# Side-chain replacements in an antibody Fv designed against L-fucose mutarotase

The target was L-fucose mutarotase from Alphaproteobacteria.

Target sequence: MVRRQCFALDLVDDAALIAEYEARHAPNAVWPAVLAFLRAQGVEAMEIWRTGDRMVMIAEVADDYPRAVETPPEIDEWEALMWRFQRALPHAGPDEKWVPMQRIFTFGAGE

Starting Fv, with each chain numbered sequentially: VH: EVKLLESGGGLVKPGGSLKLSCTASGIDLEDYVMSWVRQIPEKRLEWVASINEQGNIHYPDSVAGRFTISRDNVRNILYLQMSSLRSEDTALYYCARHRGEWYWGQGTLVTVSS VL: DIVMTQAAFSNPVTLGTSASISCRSTKSLILSDGRISLYWYLQKPGQSPQLLIYQGTRRASGVPNRFSSSGSGTDFTLRISRVEAEDVGVYYCAQGATTHITFGGGTKLEIK

Folding the sequences together gives this model.
């Protein structure tokens, strides 16, 4: 059984940095360790959407997501690199990056 | 080597104002979440202000509207402007750097007494 | 705000034996990326707090491996194997999962 979750994060409002951010998320550009870590945490599918400097991440996750797994050093390196492009939301805690969104409306059929 | 040095503490009467400084070396303050944390000696620690890398600022209710955190990225100095001071604000005030390992300064003592 | 709860005193321990210090949070400290927003500090008398553990289980630079932290998303234990005289002090847990950073009330480690 999977659950859909949504998260928000902003980007630095700089066209060149945004373009580089998108290039680094091309299918063959994302580091294999990042993909493996997502699976280990219980992420089964993920999309990232952008408009201007605002992003929404939509993920399908396992029932026990997020799993408390040890973070490999490569993930620390990836996250440090990503902060060149990303901008924390105003209400994010000092340890937060992607901030979970609360669903306030639903319509139609779905799981 | 990261060093954080607080200054500007002292004795002030209730209702008064005081501005604390934290001079940083070994890091650029703008790259980190910075905070002020206070402690009555041998008592609990209490966070009182933070500013993140993007300039977003937060305060607990106990000091909101009375304290203002700010940062001078050119001089690499963190500030805490305190106003409408109360006796319960008496404490040792630490400057702290966050992200990964958290580093603390040695603190500067603020005493508010009538 | 997330409330962090610690007992004020640990059971006194004999030098060379193990000690455990507990911390409980009112909300899960597991972040959306699986990291744990839990920190442990030691404050020795007359000193500023010194970091022992960050991100739930990672030892800070220079901290010996006899310090370890474990726990779930809301219940955490700092273990100190082979307690030494220099380990005496007050241990605080802290969280940075929300904009309001909070600390536990501190647990004093005592030697028999």
């Amino acid at each position: 059984m999977v659950r859909r979750q949504c998260f928000a994060l902003d980007l630095v409002d700089d066209a060149a940095l945004i373009a580089e951010y998108e290039a680094r998320h091309a299918p063959n550009a994302v580091w294999p360790a990042v993909l493996a870590f997502l699976r280990a945490q219980g992420v089964e599918a993920m999309e990232i959407w952008r408009t201007g400097d605002r992003m929404v991440m939509i993920a399908e996750v396992a029932d026990d997501y997020p799993r408390a797994v040890e973070t490999p050093p490569e993930i620390d390196e990836w996250e440090a690199l990503m902060w060149r492009f990303q901008r924390a939301l105003p209400h994010a805690g000092p340890d937060e990056k992607w901030v979970p969104m609360q669903r306030i409306f639903t319509f139609g059929a779905g799981e | 080597e990261v060093k954080l040095l607080e200054s500007g503490g002292g004795l002030v009467k209730p209702g008064g104002s005081l501005k604390l400084s934290c001079t940083a070396s070994g890091i650029d303050l703008e790259d980190y979440v910075m905070s002020w944390v206070r402690q009555i000696p041998e008592k609990r620690l209490e966070w009182v202000a933070s500013i993140n890398e993007q300039g977003n600022i937060h305060y607990p209710d106990s000091v909101a509207g009375r304290f203002t955190i700010s940062r001078d990225n050119v001089r690499n100095i963190l500030y805490l402007q305190m106003s409408s001071l109360r006796s319960e604000d008496t404490a040792l005030y630490y400057c702290a750097r966050h992200r990964g390992e958290w580093y603390w300064g040695q603190g500067t003592l603020v005493t508010v007494s009538s | 705000d997330i409330v962090m709860t610690q007992a004020a005193f640990s059971n006194p321990v004999t030098l060379g034996t193990s000690a455990s210090i507990s911390c409980r949070s009112t909300k899960s400290l597991i972040l959306s990326d699986g990291r744990i927003s839990l920190y442990w500090y030691l404050q020795k008398p007359g000193q500023s707090p010194q970091l022992l553990i960050y991100q739930g289980t990672r030892r800070a630079s220079g901290v010996p491996n006899r310090f370890s932290s474990s726990g779930s998303g809301t219940d955490f234990t700092l273990r100190i194997s082979r307690v030494e005289a220099e380990d005496v002090g007050v241990y605080y847990c802290a969280q940075g999962a929300t904009t309001h950073i909070t600390f536990g009330g501190g647990t004093k480690l005592e030697i028999k």

Every structure and every effect on binding reported here came from computation, not experiment.

## Contacts around target P94 and D95

Trial 1 combined heavy V33F/R99M with light G96S. Heavy V33 and R99 had rested against target P94 and W83, respectively, while light G96 shared a backbone hydrogen bond with target D95. When these replacements were introduced, predicted binding weakened, and the starting design remained the reference, the best design so far. The variant could not be placed reliably on the target, leaving the cause unresolved.

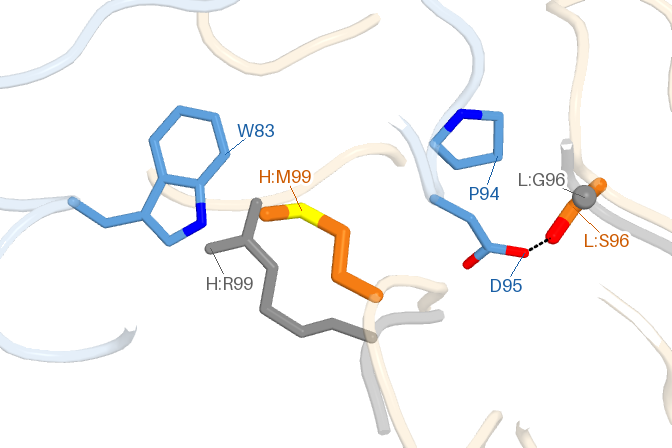
Light G96S and heavy R99M near target W83, P94 and D95, with old side chains gray, new ones orange and target residues blue. The close-ups each come from a single predicted structure, whose polar contacts are dashed; the text counts only contacts that most of the models share.

Trial 2 made light S37W/Y39F/G96R, changing three residues that each hydrogen-bonded to target D95. Against the reference, the variant lost heavily on predicted affinity. No dependable binding geometry emerged, but removing two hydroxyl groups and adding bulk probably left the aspartate poorly accommodated.

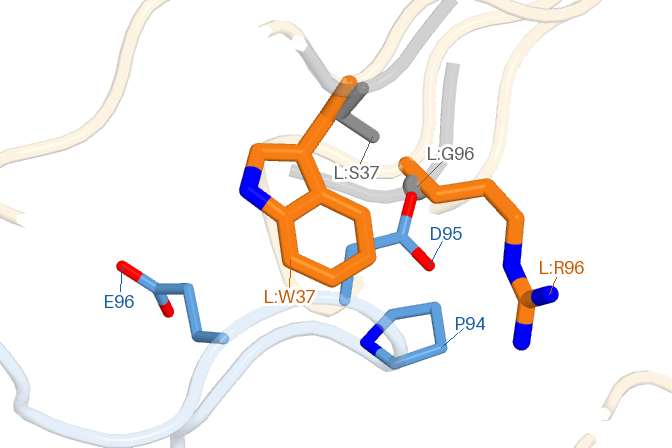
Light S37W/G96R, laid onto the earlier design's pose, beside target P94, D95 and E96.

Trial 3 introduced heavy V33W/H58F and light D33F. Heavy V33 had touched target P94, heavy H58 had hydrogen-bonded to the backbone of target P90, and the light D33 backbone had bonded to target Q41. Following the replacements, the complex showed improved predicted binding, and this variant became the reference.

Light F33 nestled against target L38, M46, M57 and W98. Its backbone kept the Q41 bond and took over one to target Y65 from light S32. Heavy W33 covered target G93 and P94, whereas heavy F58 gave up the P90 bond. Burying a phenyl ring among nonpolar side chains, a poor setting for aspartate, plausibly helped, although no replacement was tested alone.

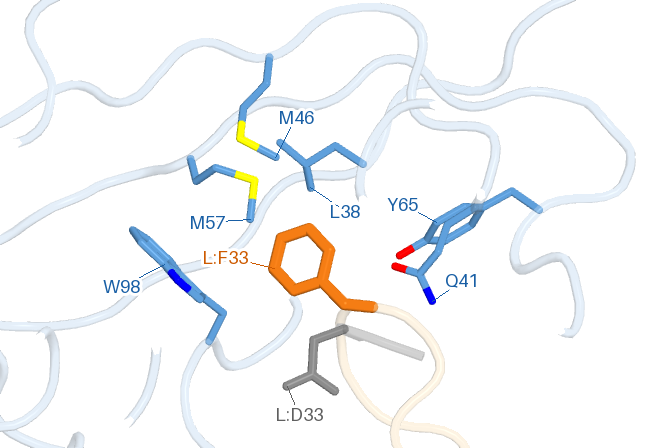
Light D33F with target L38, Q41, M46, M57, Y65 and W98.

Trial 4 paired heavy R99G with light S37K/A97G. Heavy R99 had contacted target W83, light S37 had bonded to target D95, and light A97 had grazed that target loop. Scoring placed the variant far below the reference in predicted binding, with no reliable pose. Lysine can pair with aspartate, but it may have been too long for the space serine occupied, and the glycines may have loosened their loops.

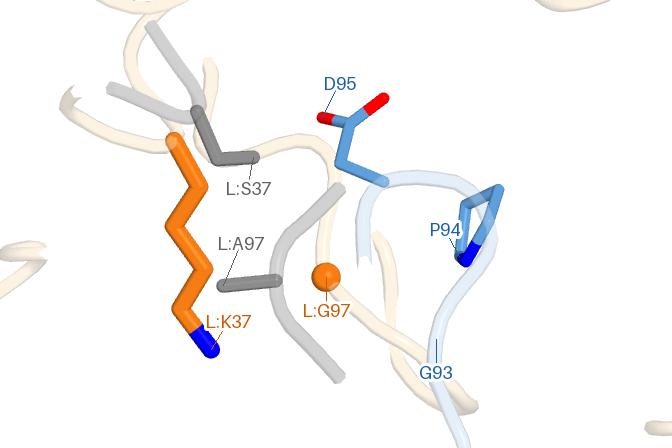
Light S37K/A97G, laid onto the earlier design's pose, near target G93, P94 and D95.

## Light CDR1 and the heavy-chain loops

Trial 5 tested heavy F58L with light S32A/T99V. Heavy F58 had brushed target P90, light S32 had touched target F7 and W98 and bonded to the latter's backbone, and light T99 had leaned on target H91. With these replacements, predicted binding stayed about the same, and the reference was kept. Light A32 retained only F7, light V99 still met H91, and heavy L58 made no lasting contact. The serine's hydrogen bond therefore appeared dispensable.

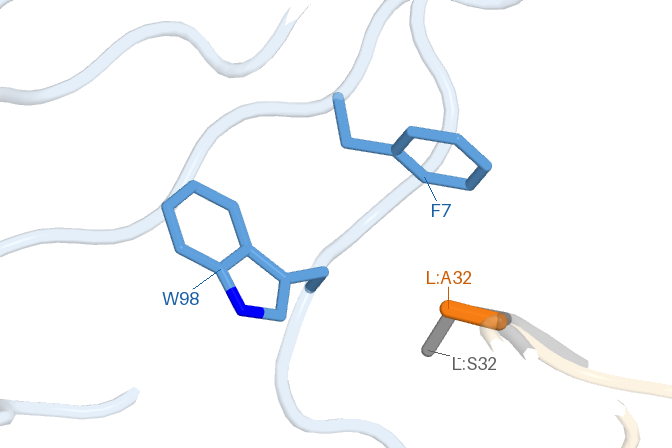
Light S32A beside target F7 and W98.

Trial 6 combined heavy W33V/R99Y with light G34H. Heavy W33 had covered target G93 and P94, heavy R99 had met target W83, and light G34 had skirted target Q41, Y65 and P66. The variant lost to the reference on predicted affinity. Heavy Y99 kept W83, and light H34 reached target F37 and Q41. However, light F33 lost its Q41 bond, heavy V33 lacked the G93 contact, and light R35 approached the similarly charged target K97. Any of these could have outweighed the added packing.

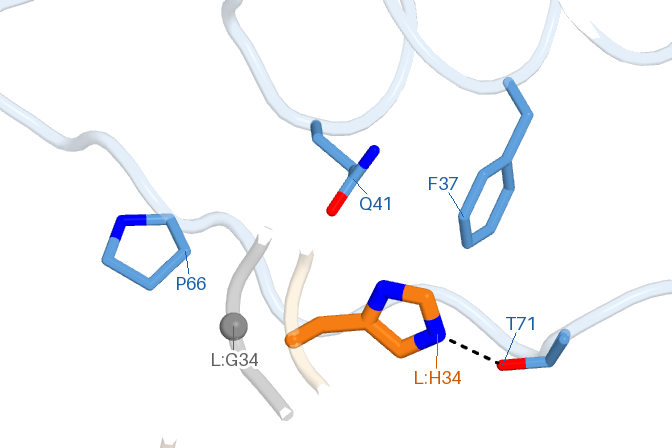
Light G34H with target F37, Q41, P66 and T71.

Trial 7 introduced heavy R99G and light G34N/I101R. The outgoing residues had, respectively, contacted target W83, lain near target Q41, Y65 and P66, and rested on target P94. After these replacements, modelled binding was severely impaired. No trustworthy pose was available to explain this, although a charged arginine would be expected to suit the proline ring less well than isoleucine.

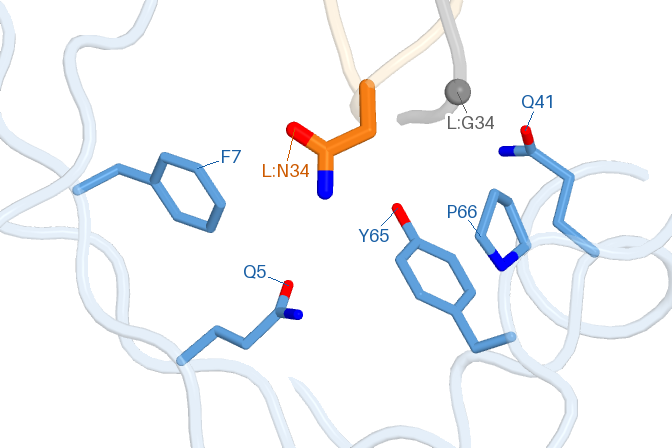
Light G34N near target Q41, Y65 and P66.

## Light-chain contacts with target D95, Q41 and D76

Trial 8 made light R35K/Y39R/G96S/A97P. Light Y39 and G96 had hydrogen-bonded to target D95, while light R35 and A97 made only glancing contacts. The computed binding fell below that of the reference. Yet light K35 and R39 formed salt bridges with target E79 and D95, respectively, and light S96 added a D95 hydrogen bond while keeping the backbone one. The contacts did not explain the loss; stripping water from charges or constraining the loop with proline may have been costly.

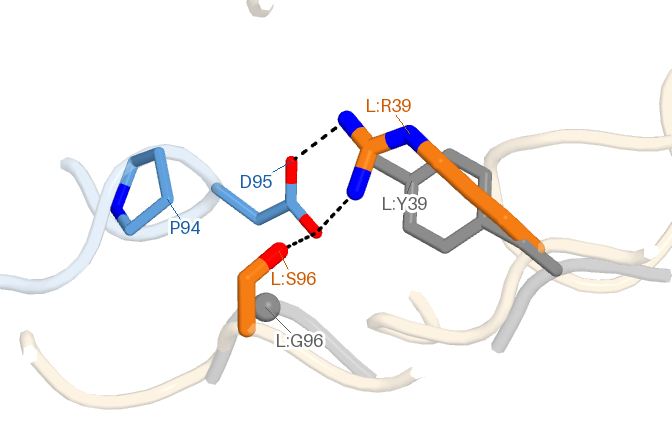
Light Y39R/G96S beside target P94 and D95.

Trial 9 tested light L31M/F33P/T98W. Light L31 had touched target D95 and E96, light F33 had occupied the nonpolar pocket around target M46, and light T98 had grazed target G93 and P94. Once the replacements were made, predicted binding weakened sharply. Light M31 kept only E96, and light W98 gained nothing. Light P33 lost both the pocket contacts and the backbone bonds, a likely penalty for having neither an aromatic ring nor an amide hydrogen.

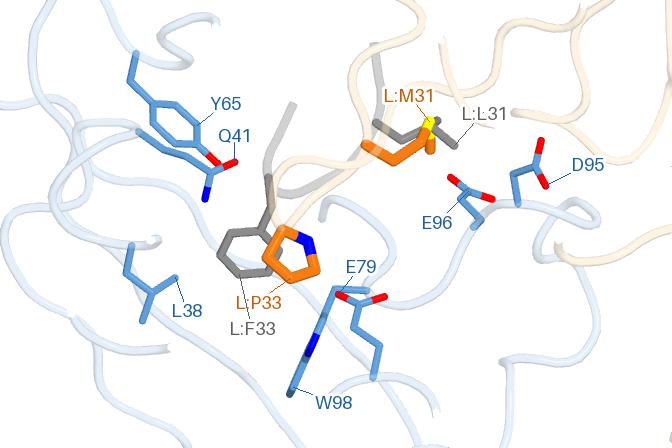
Light L31M/F33P with target L38, Q41, Y65, D95, E96 and W98.

Trial 10 paired heavy N52D/F58V with light R58W. Both heavy residues had brushed target P90, and light R58 had formed a salt bridge with target D76. Against the reference, the variant lost by a wide margin on predicted affinity. Neither new heavy residue held a contact, and light W58 lay against target T71 instead. Heavy R99 gained contacts with target P94, but these apparently could not offset the losses, including the charge pair.

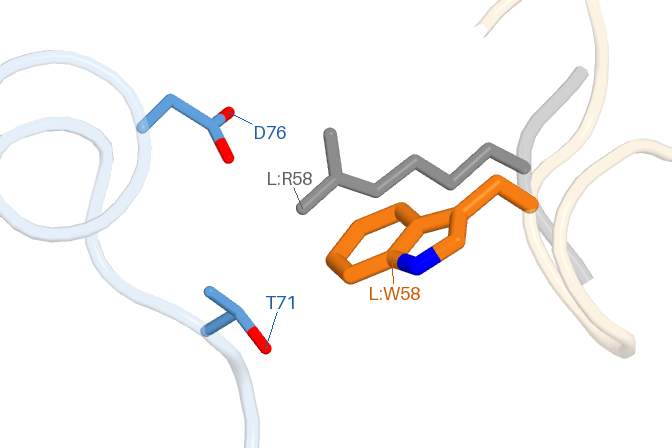
Light R58W near target T71 and D76.

## Light position 32 and the surrounding loops

Trial 11 combined heavy Y32F/G100K with light S32Y/I36V. Only light S32 had engaged the target consistently, at F7 and W98. Following the replacements, the complex showed improved predicted binding, and all four were carried into the new reference.

Light Y32 gave up the serine's hydrogen bond but lay against target F7, K97 and W98, while the light G34 backbone gained a bond to target Y65. A broad ring plausibly suited the two aromatic neighbors and the lysine's hydrocarbon stem. The other replacements made no stable contacts, though indirect contributions could not be excluded.

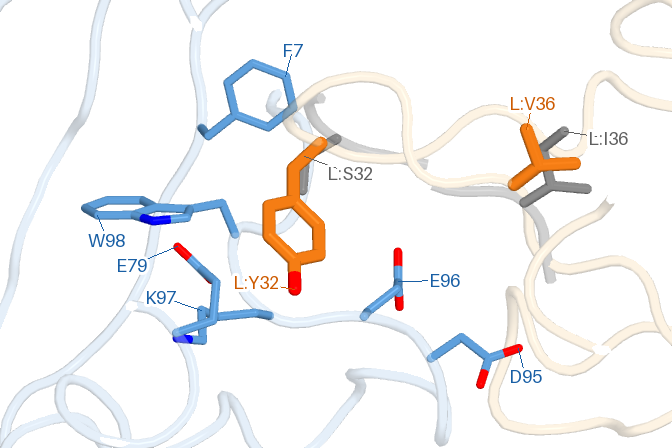
Light S32Y/I36V with target F7, E79, K97 and W98.

Trial 12 introduced heavy W33F and light L31M/A97V/T99I, all at positions that had touched or bordered the target loop from H91 to E96. Scoring put predicted binding level with the reference, which was retained. Light I99 extended to target A92 and G93, and new hydrogen bonds reached target D95 and E79. Meanwhile, heavy F33 lost target G93 and light F33 lost target W98, so gains and losses may have canceled.

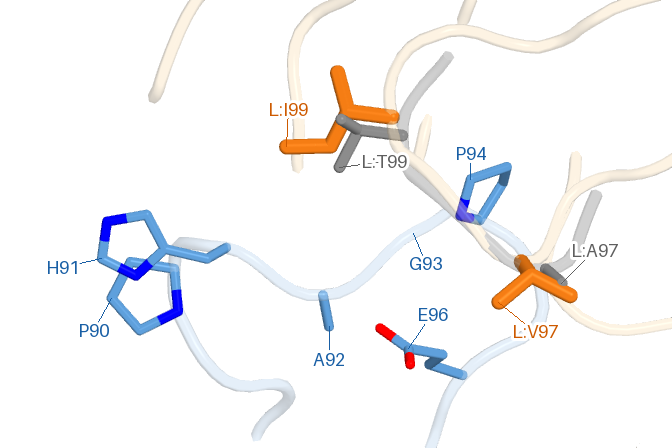
Light A97V/T99I beside target H91, A92, G93, P94 and E96.

Trial 13 tested heavy F58P with light I30L/R58N/I101V. Heavy F58 and light I30 had grazed target P90 and P66, respectively; light R58 had paired with target D76, and light I101 had touched target P94. With these replacements, predicted binding weakened greatly. Light V101 still met P94, but light N58 and heavy P58 were disengaged. Heavy K100 now paired with D76, suggesting that a salt bridge from elsewhere was not enough to compensate.

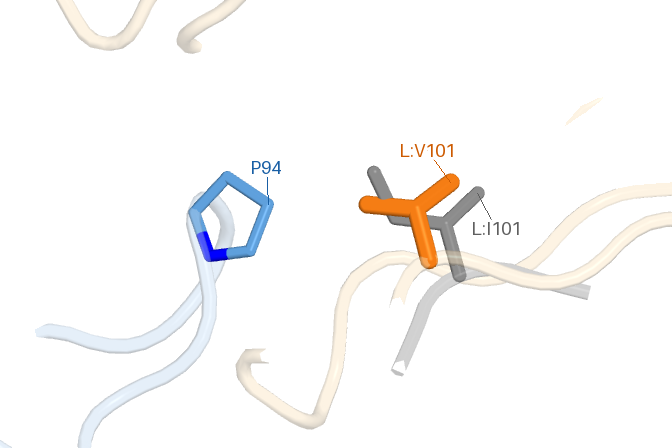
Light I101V next to target P94.

Trial 14 paired heavy F58Y with light Y32L/S37N. Heavy F58 had bordered target P90, light Y32 had contacted target F7, K97 and W98, and light S37 had bonded to target D95. The variant trailed the reference badly on predicted affinity and had no reliable pose. As with tryptophan and lysine, a larger residue at light 37 may not have fitted, although it was never changed alone.

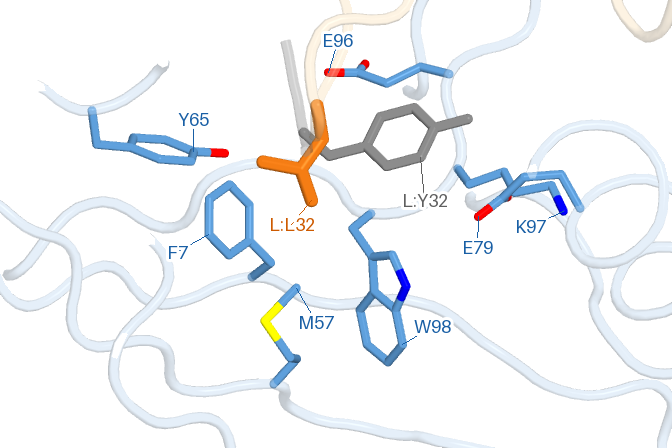
Light Y32L with target F7, M57, Y65, K97 and W98.

Trial 15 combined heavy F32Y/W33H with light Y32S/F33N. Heavy F32 had made no lasting contact, heavy W33 had covered target G93 and P94, and the two light-chain rings had adjoined target W98 and its neighbors. After the replacements, modelled binding was greatly impaired. Heavy H33 kept only P94, light S32 touched target F7 and P100, and light N33 merely skimmed target Q41 and Y65. Losing the pocket contacts and nearby backbone bonds probably contributed.

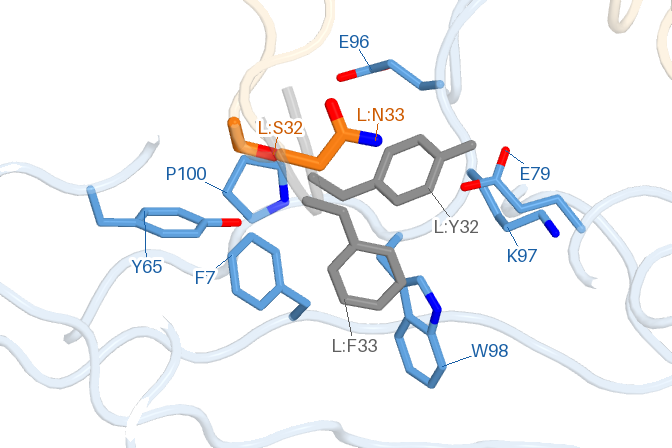
Light Y32S/F33N near target F7, Y65, K97, W98 and P100.

## Across the three light-chain loops

Trial 16 made light R58S/G96V/A97P. Light R58 had paired with target D76, light G96 had bonded to the target D95 backbone, and light A97 had made only marginal contacts. Predicted binding ranked below the reference. Light S58 kept a hydrogen bond to D76, while light V96 pressed against target P94 and D95 without the backbone bond. Light T99 and I101 also lost their packing, which suggested that their loop had shifted.

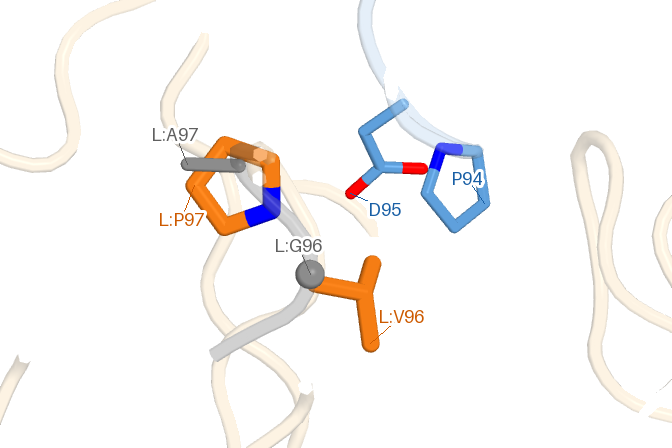
Light G96V/A97P beside target P94 and D95.

Trial 17 tested light I30W/F33Y/G34N. Light I30 had brushed target P66, light F33 had filled the pocket, and light G34 had bonded to target Y65. When these replacements were introduced, predicted binding weakened. Light W30 gained packing against target Y65 and P66, and light N34 bonded to target Q41 and R67. Light Y33, however, touched only target L38 and E79, possibly because its hydroxyl was ill suited to the nonpolar interior.

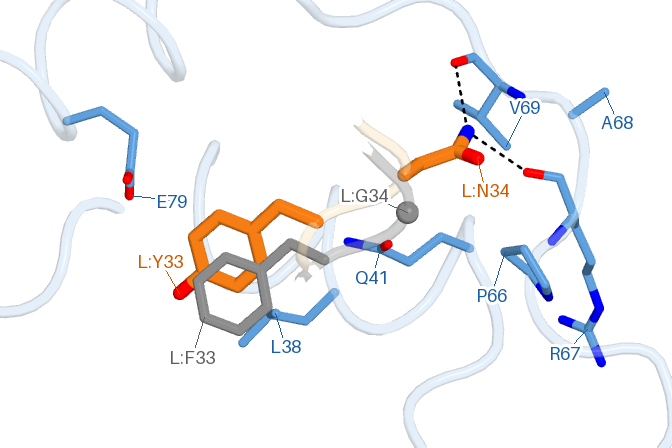
Light F33Y/G34N with target L38, Q41, R67 and E79.

Trial 18 introduced light Y32M/R35N/G96W. Light Y32 had contacted target F7, K97 and W98, light R35 had grazed target I75, D76 and E79, and light G96 had bonded to target D95. Against the reference, the variant lost heavily on predicted affinity. Light M32 reached target F7, M57, Y65 and W98, and light W96 kept the backbone bond, but light N35 was disengaged and light G34 lost its Y65 bond. These changes did not readily explain so large a drop.

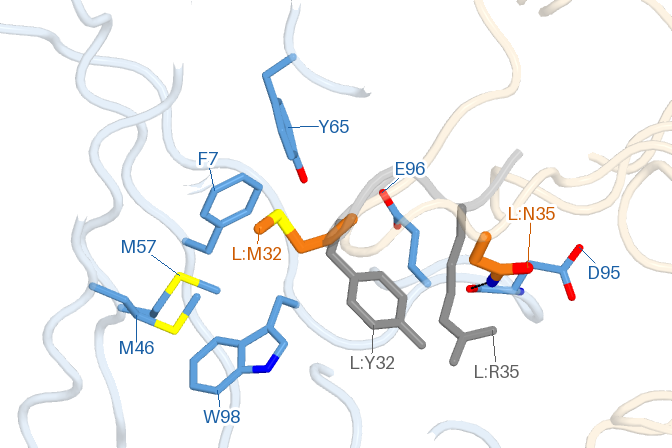
Light Y32M/R35N near target F7, M57, Y65 and W98.

## The interface as a whole

The best design was that of trial 11, carrying heavy Y32F/V33W/H58F/G100K and light S32Y/D33F/I36V. Its predicted binding was far better than that of the starting design, and its interface was modelled with confidence.

Final Fv: VH: EVKLLESGGGLVKPGGSLKLSCTASGIDLEDFWMSWVRQIPEKRLEWVASINEQGNIFYPDSVAGRFTISRDNVRNILYLQMSSLRSEDTALYYCARHRKEWYWGQGTLVTVSS VL: DIVMTQAAFSNPVTLGTSASISCRSTKSLILYFGRVSLYWYLQKPGQSPQLLIYQGTRRASGVPNRFSSSGSGTDFTLRISRVEAEDVGVYYCAQGATTHITFGGGTKLEIK

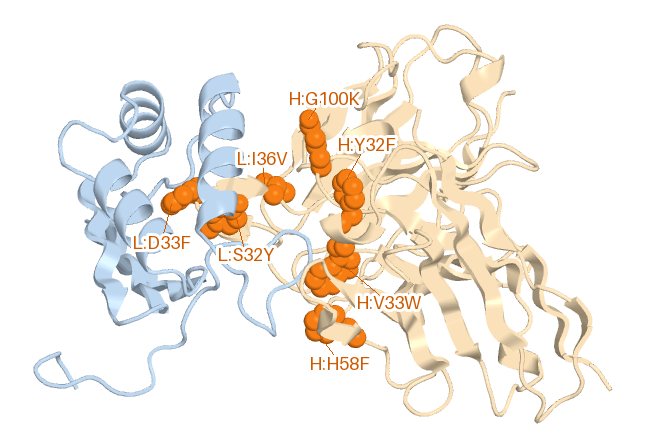
The final complex, with the target pale blue, the binder pale orange and side chains that differ from the start as orange spheres.

The predictions favored an interface carried mainly by the light chain, with two adjacent aromatic residues: phenylalanine at light 33, among target L38, M46, M57 and W98, and tyrosine at light 32, against target F7, K97 and W98. Glycine at light 34 completed this segment, whose backbone bonded to target Q41 and Y65. The preferred polar partners were the hydroxyls of light S37 and Y39 and the backbone of light G96 for target D95, and light R58 for target D76. Heavy W33 and light I101 supplied nonpolar surfaces for target P94, while light 99 appeared to tolerate threonine, valine or isoleucine against target H91.

The predictions disfavored variants that put proline or a more polar side chain at light 33, enlarged light 34, 37 or 96, or removed the positive charge at light 58. Extra salt bridges or packing elsewhere did not reliably compensate. Because every trial changed several residues, these preferences remained inferences from combinations.